The starting design was a nanobody that lay across a mostly helical face of its target, a DUF1922 domain-containing protein from Methanomicrobiaceae.

Target sequence: MYRVIRCPGCQTFTYVDPYQHWKLCHICGEVIDASRAPVYLEVLNHRDADDLICRLESFLNDVGREDLDEDEKSKLRSEYTRWVRSRMT

Starting nanobody: QVQLQESGGGLVQPGGSLRLSCAASGLTLGISDTGWFRQAPGKEREFVAMIKASDGSTDYADSVKGRFTISRDNGKNTVYLQMDSLKPEDTAVYYCAAVFFYDDDYYDESSYTSWGQGTQVTVSS

Numbering is sequential along each chain and follows no antibody scheme. The binder's CDR1 and CDR2 gathered around target R55 and F59, while framework N74 touched target F59 and hydrogen-bonded to D62. CDR3 covered target L76, E79, Y80 and W83 and made polar contacts with R47, R82 and R87.

All structures here were predicted, and every outcome came from comparing modelled interfaces, with nothing measured. Each step made one or two replacements in the binder, starting from the parent, meaning the best design so far.

The first step, S54K, replaced a CDR2 serine that rested against target C54. It was computed to be neutral, and the parent stayed. The lysine made the same contact, so its added length and charge apparently found no partner.

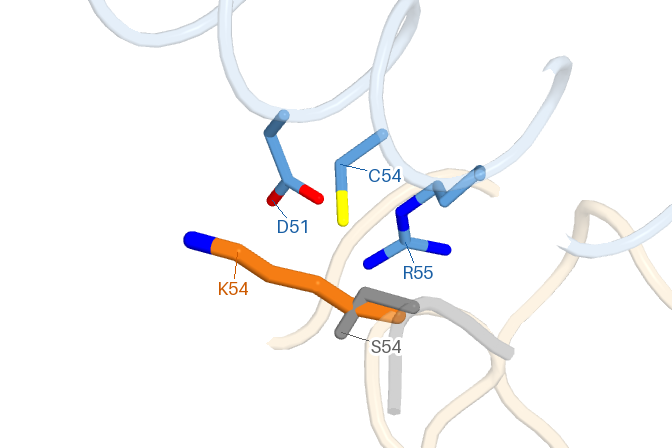
S54K near target D51, C54 and R55, with the old side chain gray, the new one orange and target residues blue. Dashes in these pictures mark polar contacts in a single prediction; the text goes by what most predictions agree on, which may be fewer bonds.

G26P/F101D changed a CDR1 glycine that grazed target K75 and a CDR3 phenylalanine that packed against target L52, Y80 and W83. The pair was computed to be strongly unfavorable, with no reliable placement of the binder. A charge in that hydrophobic patch may have been costly, though proline could also have strained CDR1.

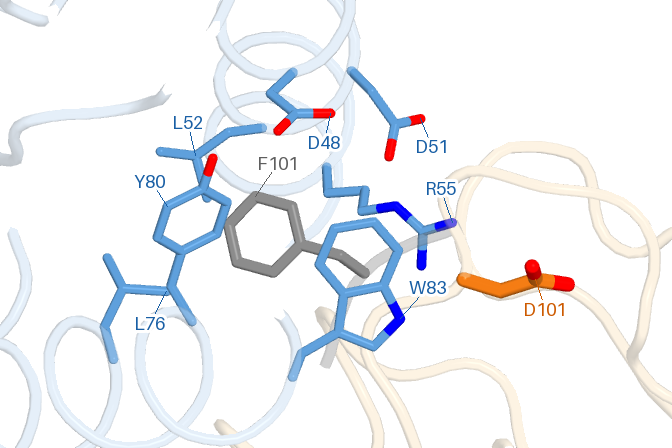
F101D among target D51, L52, Y80 and W83.

G26Y altered only the glycine near target K75. The computed effect was negligible. Tyrosine packed against K75 and gained a backbone hydrogen bond with it, but binder Y102 lost target R47, perhaps offsetting the gain.

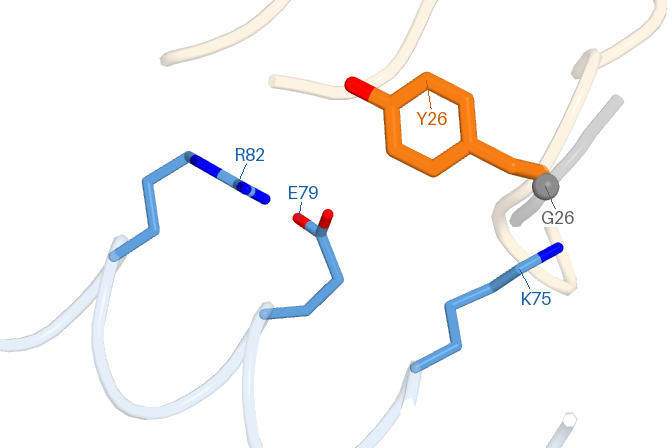
G26Y beside target K75, E79 and R82.

In G30W/D104N, the glycine had brushed target F59 and the aspartate had formed a salt bridge with target R47. This step was computed to be unfavorable. Tryptophan reached target R55, L56, F59 and L68, but binder T28 and I31 lost their packing on F59, and N104 had no steady partner. The large ring may simply have displaced its neighbors.

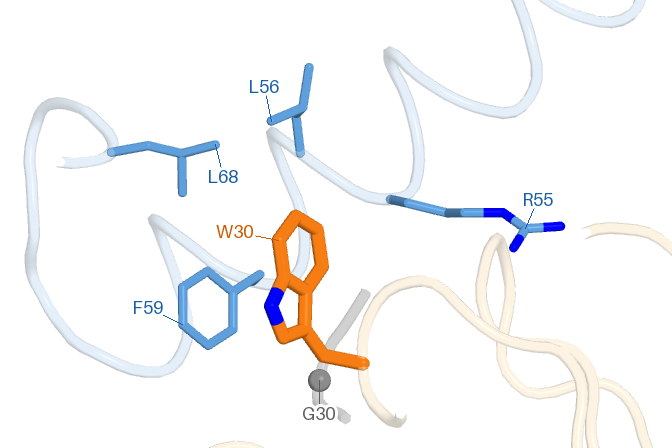
G30W with target R55, L56, F59 and L68.

F101N/D104W replaced the ring lying on target L52, Y80 and W83, along with the aspartate paired with target R47. It was computed to be neutral. N101 still touched W83 and made backbone hydrogen bonds with W83 and R87, while W104 made no lasting contact. Neither the ring nor the salt bridge seemed indispensable.

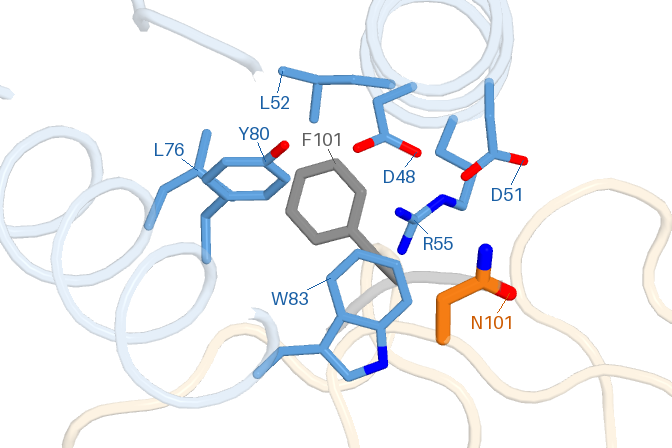
F101N near target L52, Y80 and W83.

I31H/T113S changed an isoleucine that packed against target R55 and F59 and a threonine with a backbone hydrogen bond to target R82. The result was computed to be very unfavorable, and the binder's position became uncertain. A polar ring may have suited the site by F59 poorly, but its effect could not be separated from the serine's.

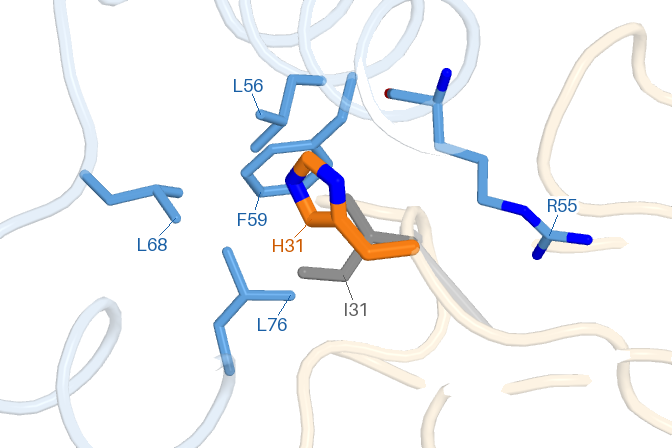
I31H laid onto the parent's pose, near target R55, F59 and L76.

D33Y/F101S removed the binder's salt bridge to target R55 and its ring on target L52, Y80 and W83. This was computed to be strongly unfavorable, leaving no dependable pose. With no new contacts to inspect, the cost could not be assigned to either replacement.

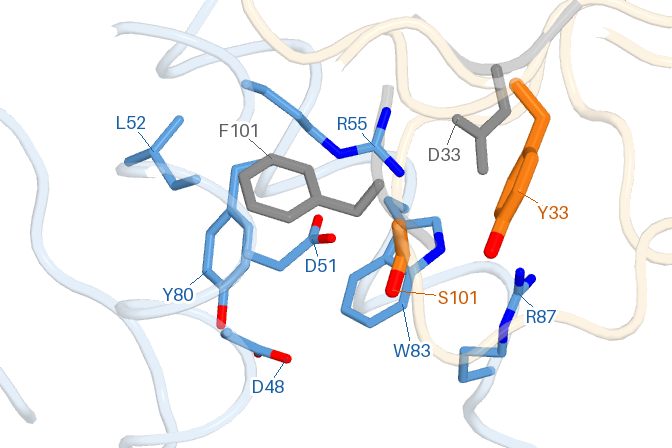
D33Y/F101S overlaid on the parent's pose, with target R55, Y80 and W83.

Next, S32F/D103S replaced a serine that just reached target R55 and an aspartate salt-bridged to target R87. Together they were computed to make little difference. F32 packed against target E79, and S103 had no steady contact. Either the new packing compensated or the salt bridge had contributed little.

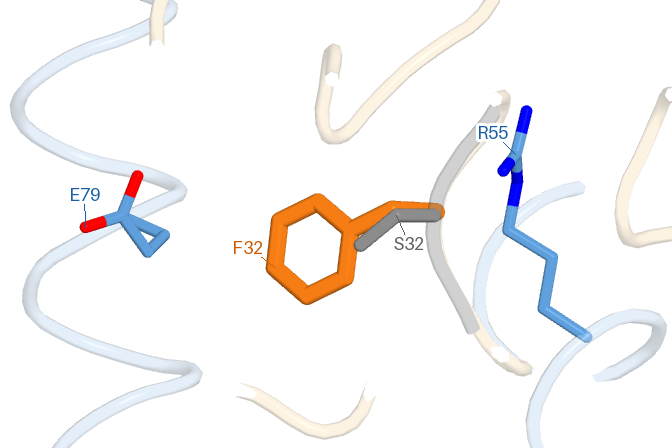
S32F with target R55 and E79.

G26S/D33A changed the glycine near target K75 and the aspartate paired with target R55. It was computed to be highly unfavorable, and no trustworthy pose emerged. Alanine may have left R55 with neither a countercharge nor much surface to lie against, although the serine could have contributed.

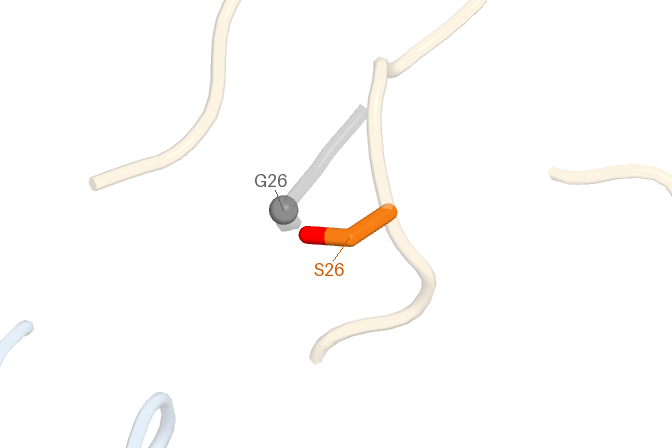
G26S laid onto the parent's pose, with no target residue close enough to draw.

A53D replaced a CDR2 alanine that packed against target R55. On its own it was computed to be strongly unfavorable, and the binder could not be placed with confidence. An acid beside an arginine looks attractive, but this position probably needed a compact, nonpolar contact.

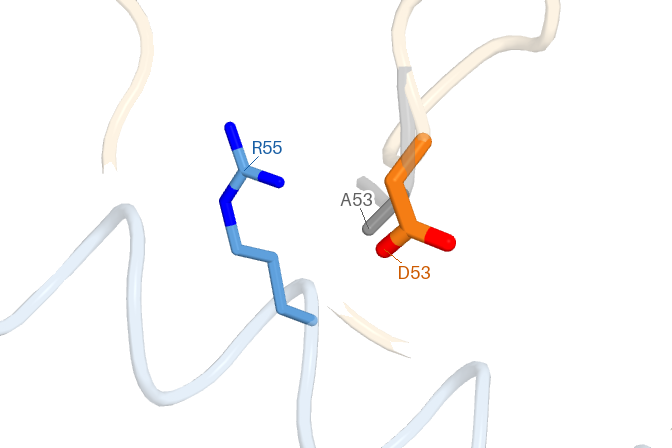
A53D beside target R55.

I31N/F101M changed two hydrophobic contacts, one on target R55 and F59 and the other on target L52, Y80 and W83. The computed outcome was very unfavorable, again without a credible pose. Methionine preserved hydrophobicity, making the polar asparagine a plausible cause, though neither was tested alone.

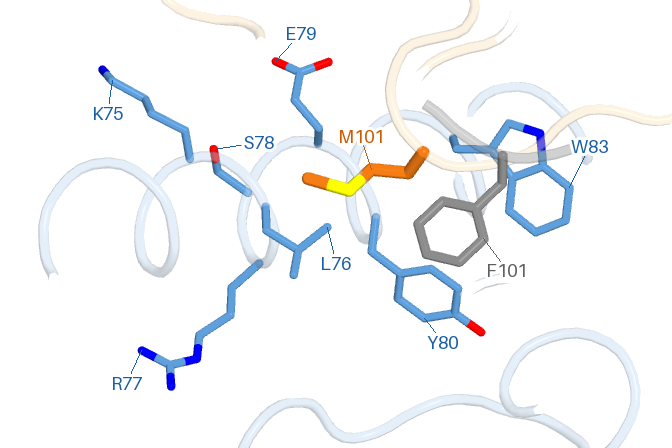
F101M overlaid on the parent's pose, near target L76, E79, Y80 and W83.

G26S/I31T combined changes to the glycine by target K75 and the isoleucine on target R55 and F59. The step was computed to be unfavorable. S26 remained peripheral, while T31 kept the backbone hydrogen bond with R55 but lost its packing on both residues. Threonine was probably too small and polar for the site.

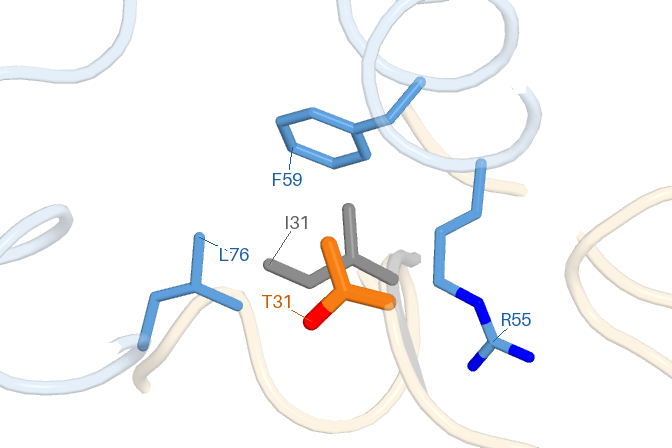
I31T with target R55, F59 and L76.

I31L/F101Y revisited the residues lying on target R55 and F59 and on target L52, Y80 and W83. It was computed to be favorable and became the parent. Leucine kept the old contacts and added target L56, L68 and L76, while tyrosine lay against target D51, R55 and W83. Leucine's different branching may have filled the hydrophobic patch better, but the gain belonged to the pair.

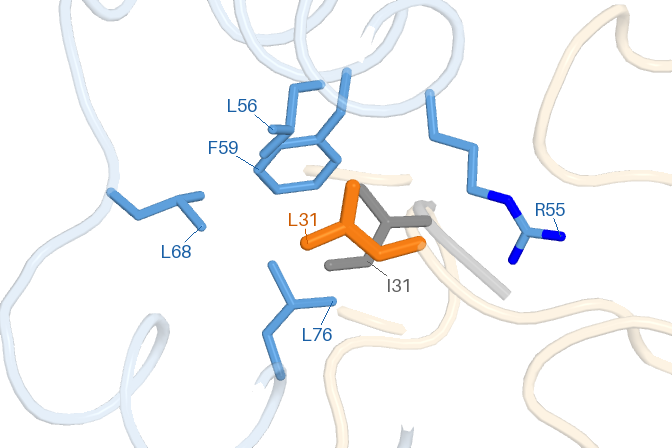
I31L among target R55, L56, F59, L68 and L76.

D33W/A53P changed two neighbors of target R55, the salt-bridging aspartate and the alanine packed against it. This too was computed to be favorable, and both were carried forward. Proline kept the packing, while tryptophan only skimmed R55. Binder S54 gained a backbone hydrogen bond with target S58, and binder Y101 a hydrogen bond with target D48. Proline may have steadied CDR2, and the salt bridge was evidently dispensable in this combination.

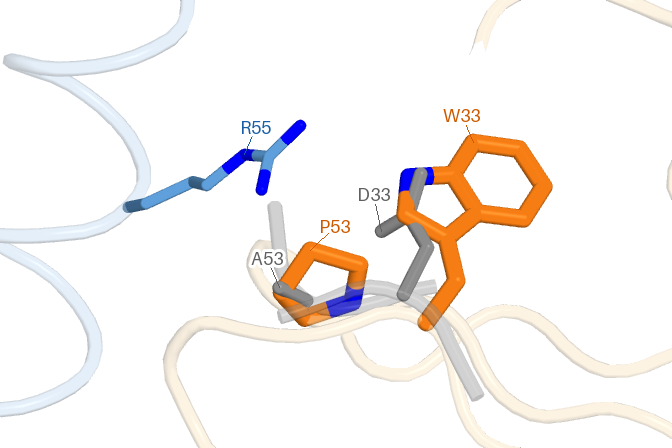
D33W/A53P around target R55.

W33D/Y101D reversed the tryptophan at the edge of target R55 and replaced a tyrosine that hydrogen-bonded to target D48 and D51 and packed against R55 and W83. The pair was computed to be unfavorable. The salt bridge to R55 returned, but D101 sat close to target D51, and binder M100's position, then still F100, lost target L76 and E79. Repulsion between the acids was a likely contributor.

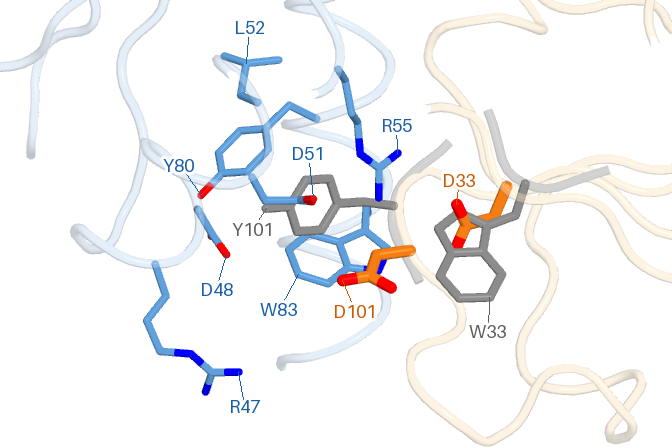
W33D/Y101D with target D48, D51, R55 and W83.

G26Y/F100P changed the glycine near target K75 and a phenylalanine that packed against target L76, E79 and Y80 and made a backbone hydrogen bond with R55. It was computed to be unfavorable. Y26 hardly reached K75, and P100 kept the hydrogen bond but packed only against E79. Since G26Y had been neutral in an earlier parent, proline was the likelier cause, perhaps through losing L76.

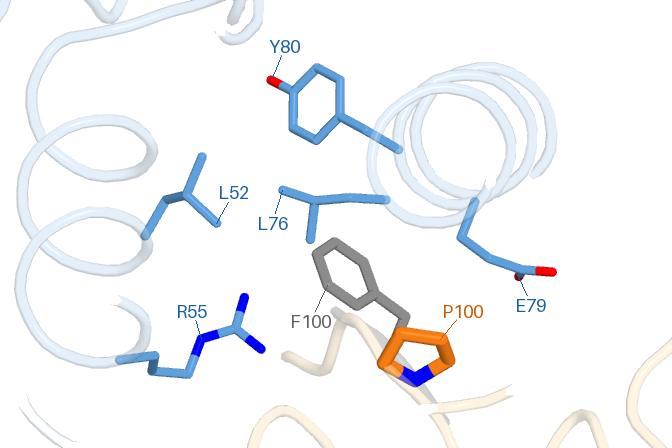
F100P near target R55, L76, E79 and Y80.

Y101W enlarged the ring that contacted target D48, D51, R55 and W83. The change was computed to be neutral, so tyrosine stayed. Tryptophan packed against target L41, L52, E79, Y80 and W83, apparently trading hydrogen bonds for hydrophobic contact at about equal value.

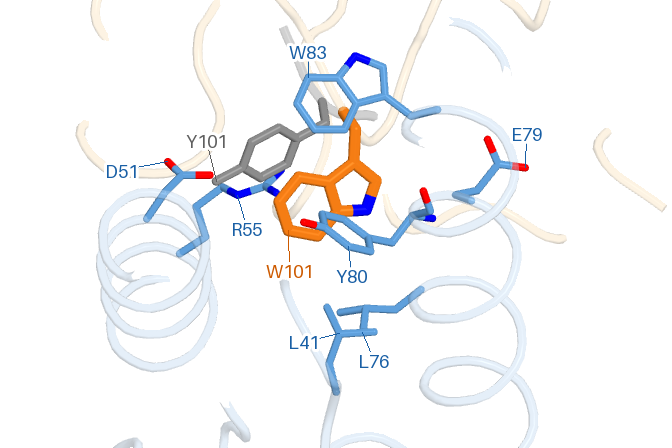
Y101W among target L41, E79, Y80 and W83.

G30F/Y101D replaced the glycine that brushed target F59 and the tyrosine bonded to target D48 and D51. This step was computed to be strongly unfavorable. F30 packed against F59, but binder T28 and L31 lost that contact. D101 formed a salt bridge with target R55 while sitting near both acids. Crowding in CDR1 and charge repulsion may both have counted.

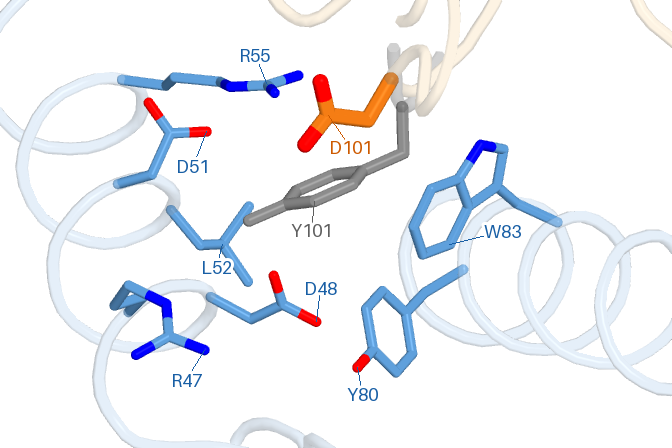
Y101D with target D48, D51, R55 and W83.

F100M replaced the phenylalanine on target L76, E79 and Y80. It was computed to be favorable and was kept. Methionine retained L76, E79 and the backbone hydrogen bond with R55. Binder Y101 moved from target D48 and D51 toward L76, packing against it and hydrogen-bonding to its backbone, and binder L27 gained target K75. The flexible side chain probably left room for tyrosine to settle.

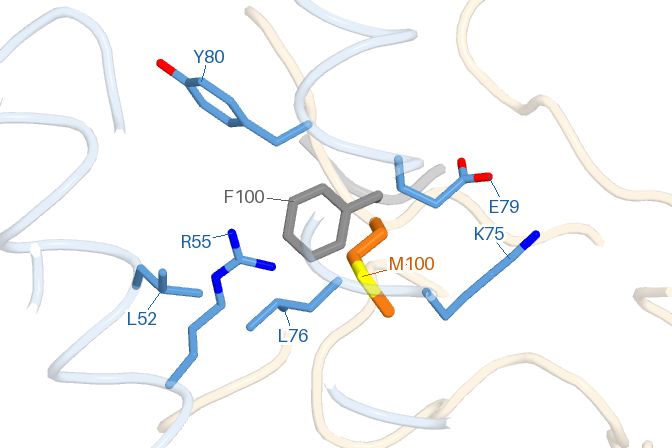
F100M near target R55, L76, E79 and Y80.

The best design carried I31L/D33W/A53P/F100M/F101Y. It was computed to be far more favorable than the start, with a confidently predicted interface.

Final nanobody: QVQLQESGGGLVQPGGSLRLSCAASGLTLGLSWTGWFRQAPGKEREFVAMIKPSDGSTDYADSVKGRFTISRDNGKNTVYLQMDSLKPEDTAVYYCAAVMYYDDDYYDESSYTSWGQGTQVTVSS

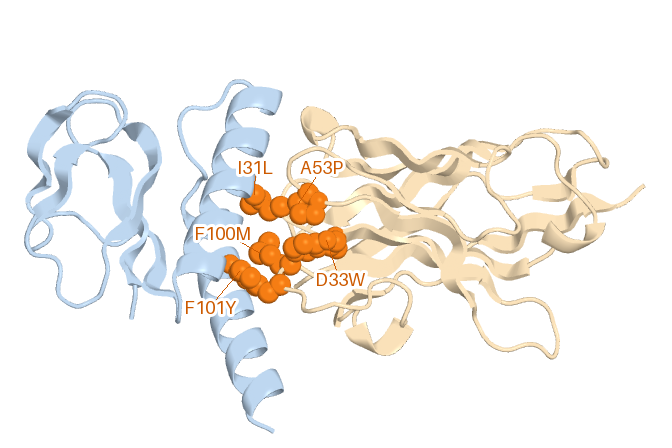
The whole final complex, with the target pale blue, the binder pale orange and side chains that differ from the start as orange spheres.

The predictions favored close, largely nonpolar packing around target R55, the L56/F59/L68 patch and the helix bearing L76, E79, Y80 and W83. Binder position 31 did best with leucine, and position 100 with a flexible hydrophobic residue that still reached target L76. Both made backbone hydrogen bonds with target R55, which was flanked by tryptophan at binder 33 and a compact proline at 53. Tyrosine and tryptophan served equally at 101, although asparagine was tolerated in one pair. Binder T28, S54, N74 and T113 supplied supporting contacts with target F59, S58, D62 and R82.

The predictions argued against aspartate at binder 53 or 101, polar residues at 31, large rings at 30 and proline at 100, though only A53D was tested alone. They gave little reason to pursue salt bridges, as the final design had none of the original three with target R47, R55 and R87.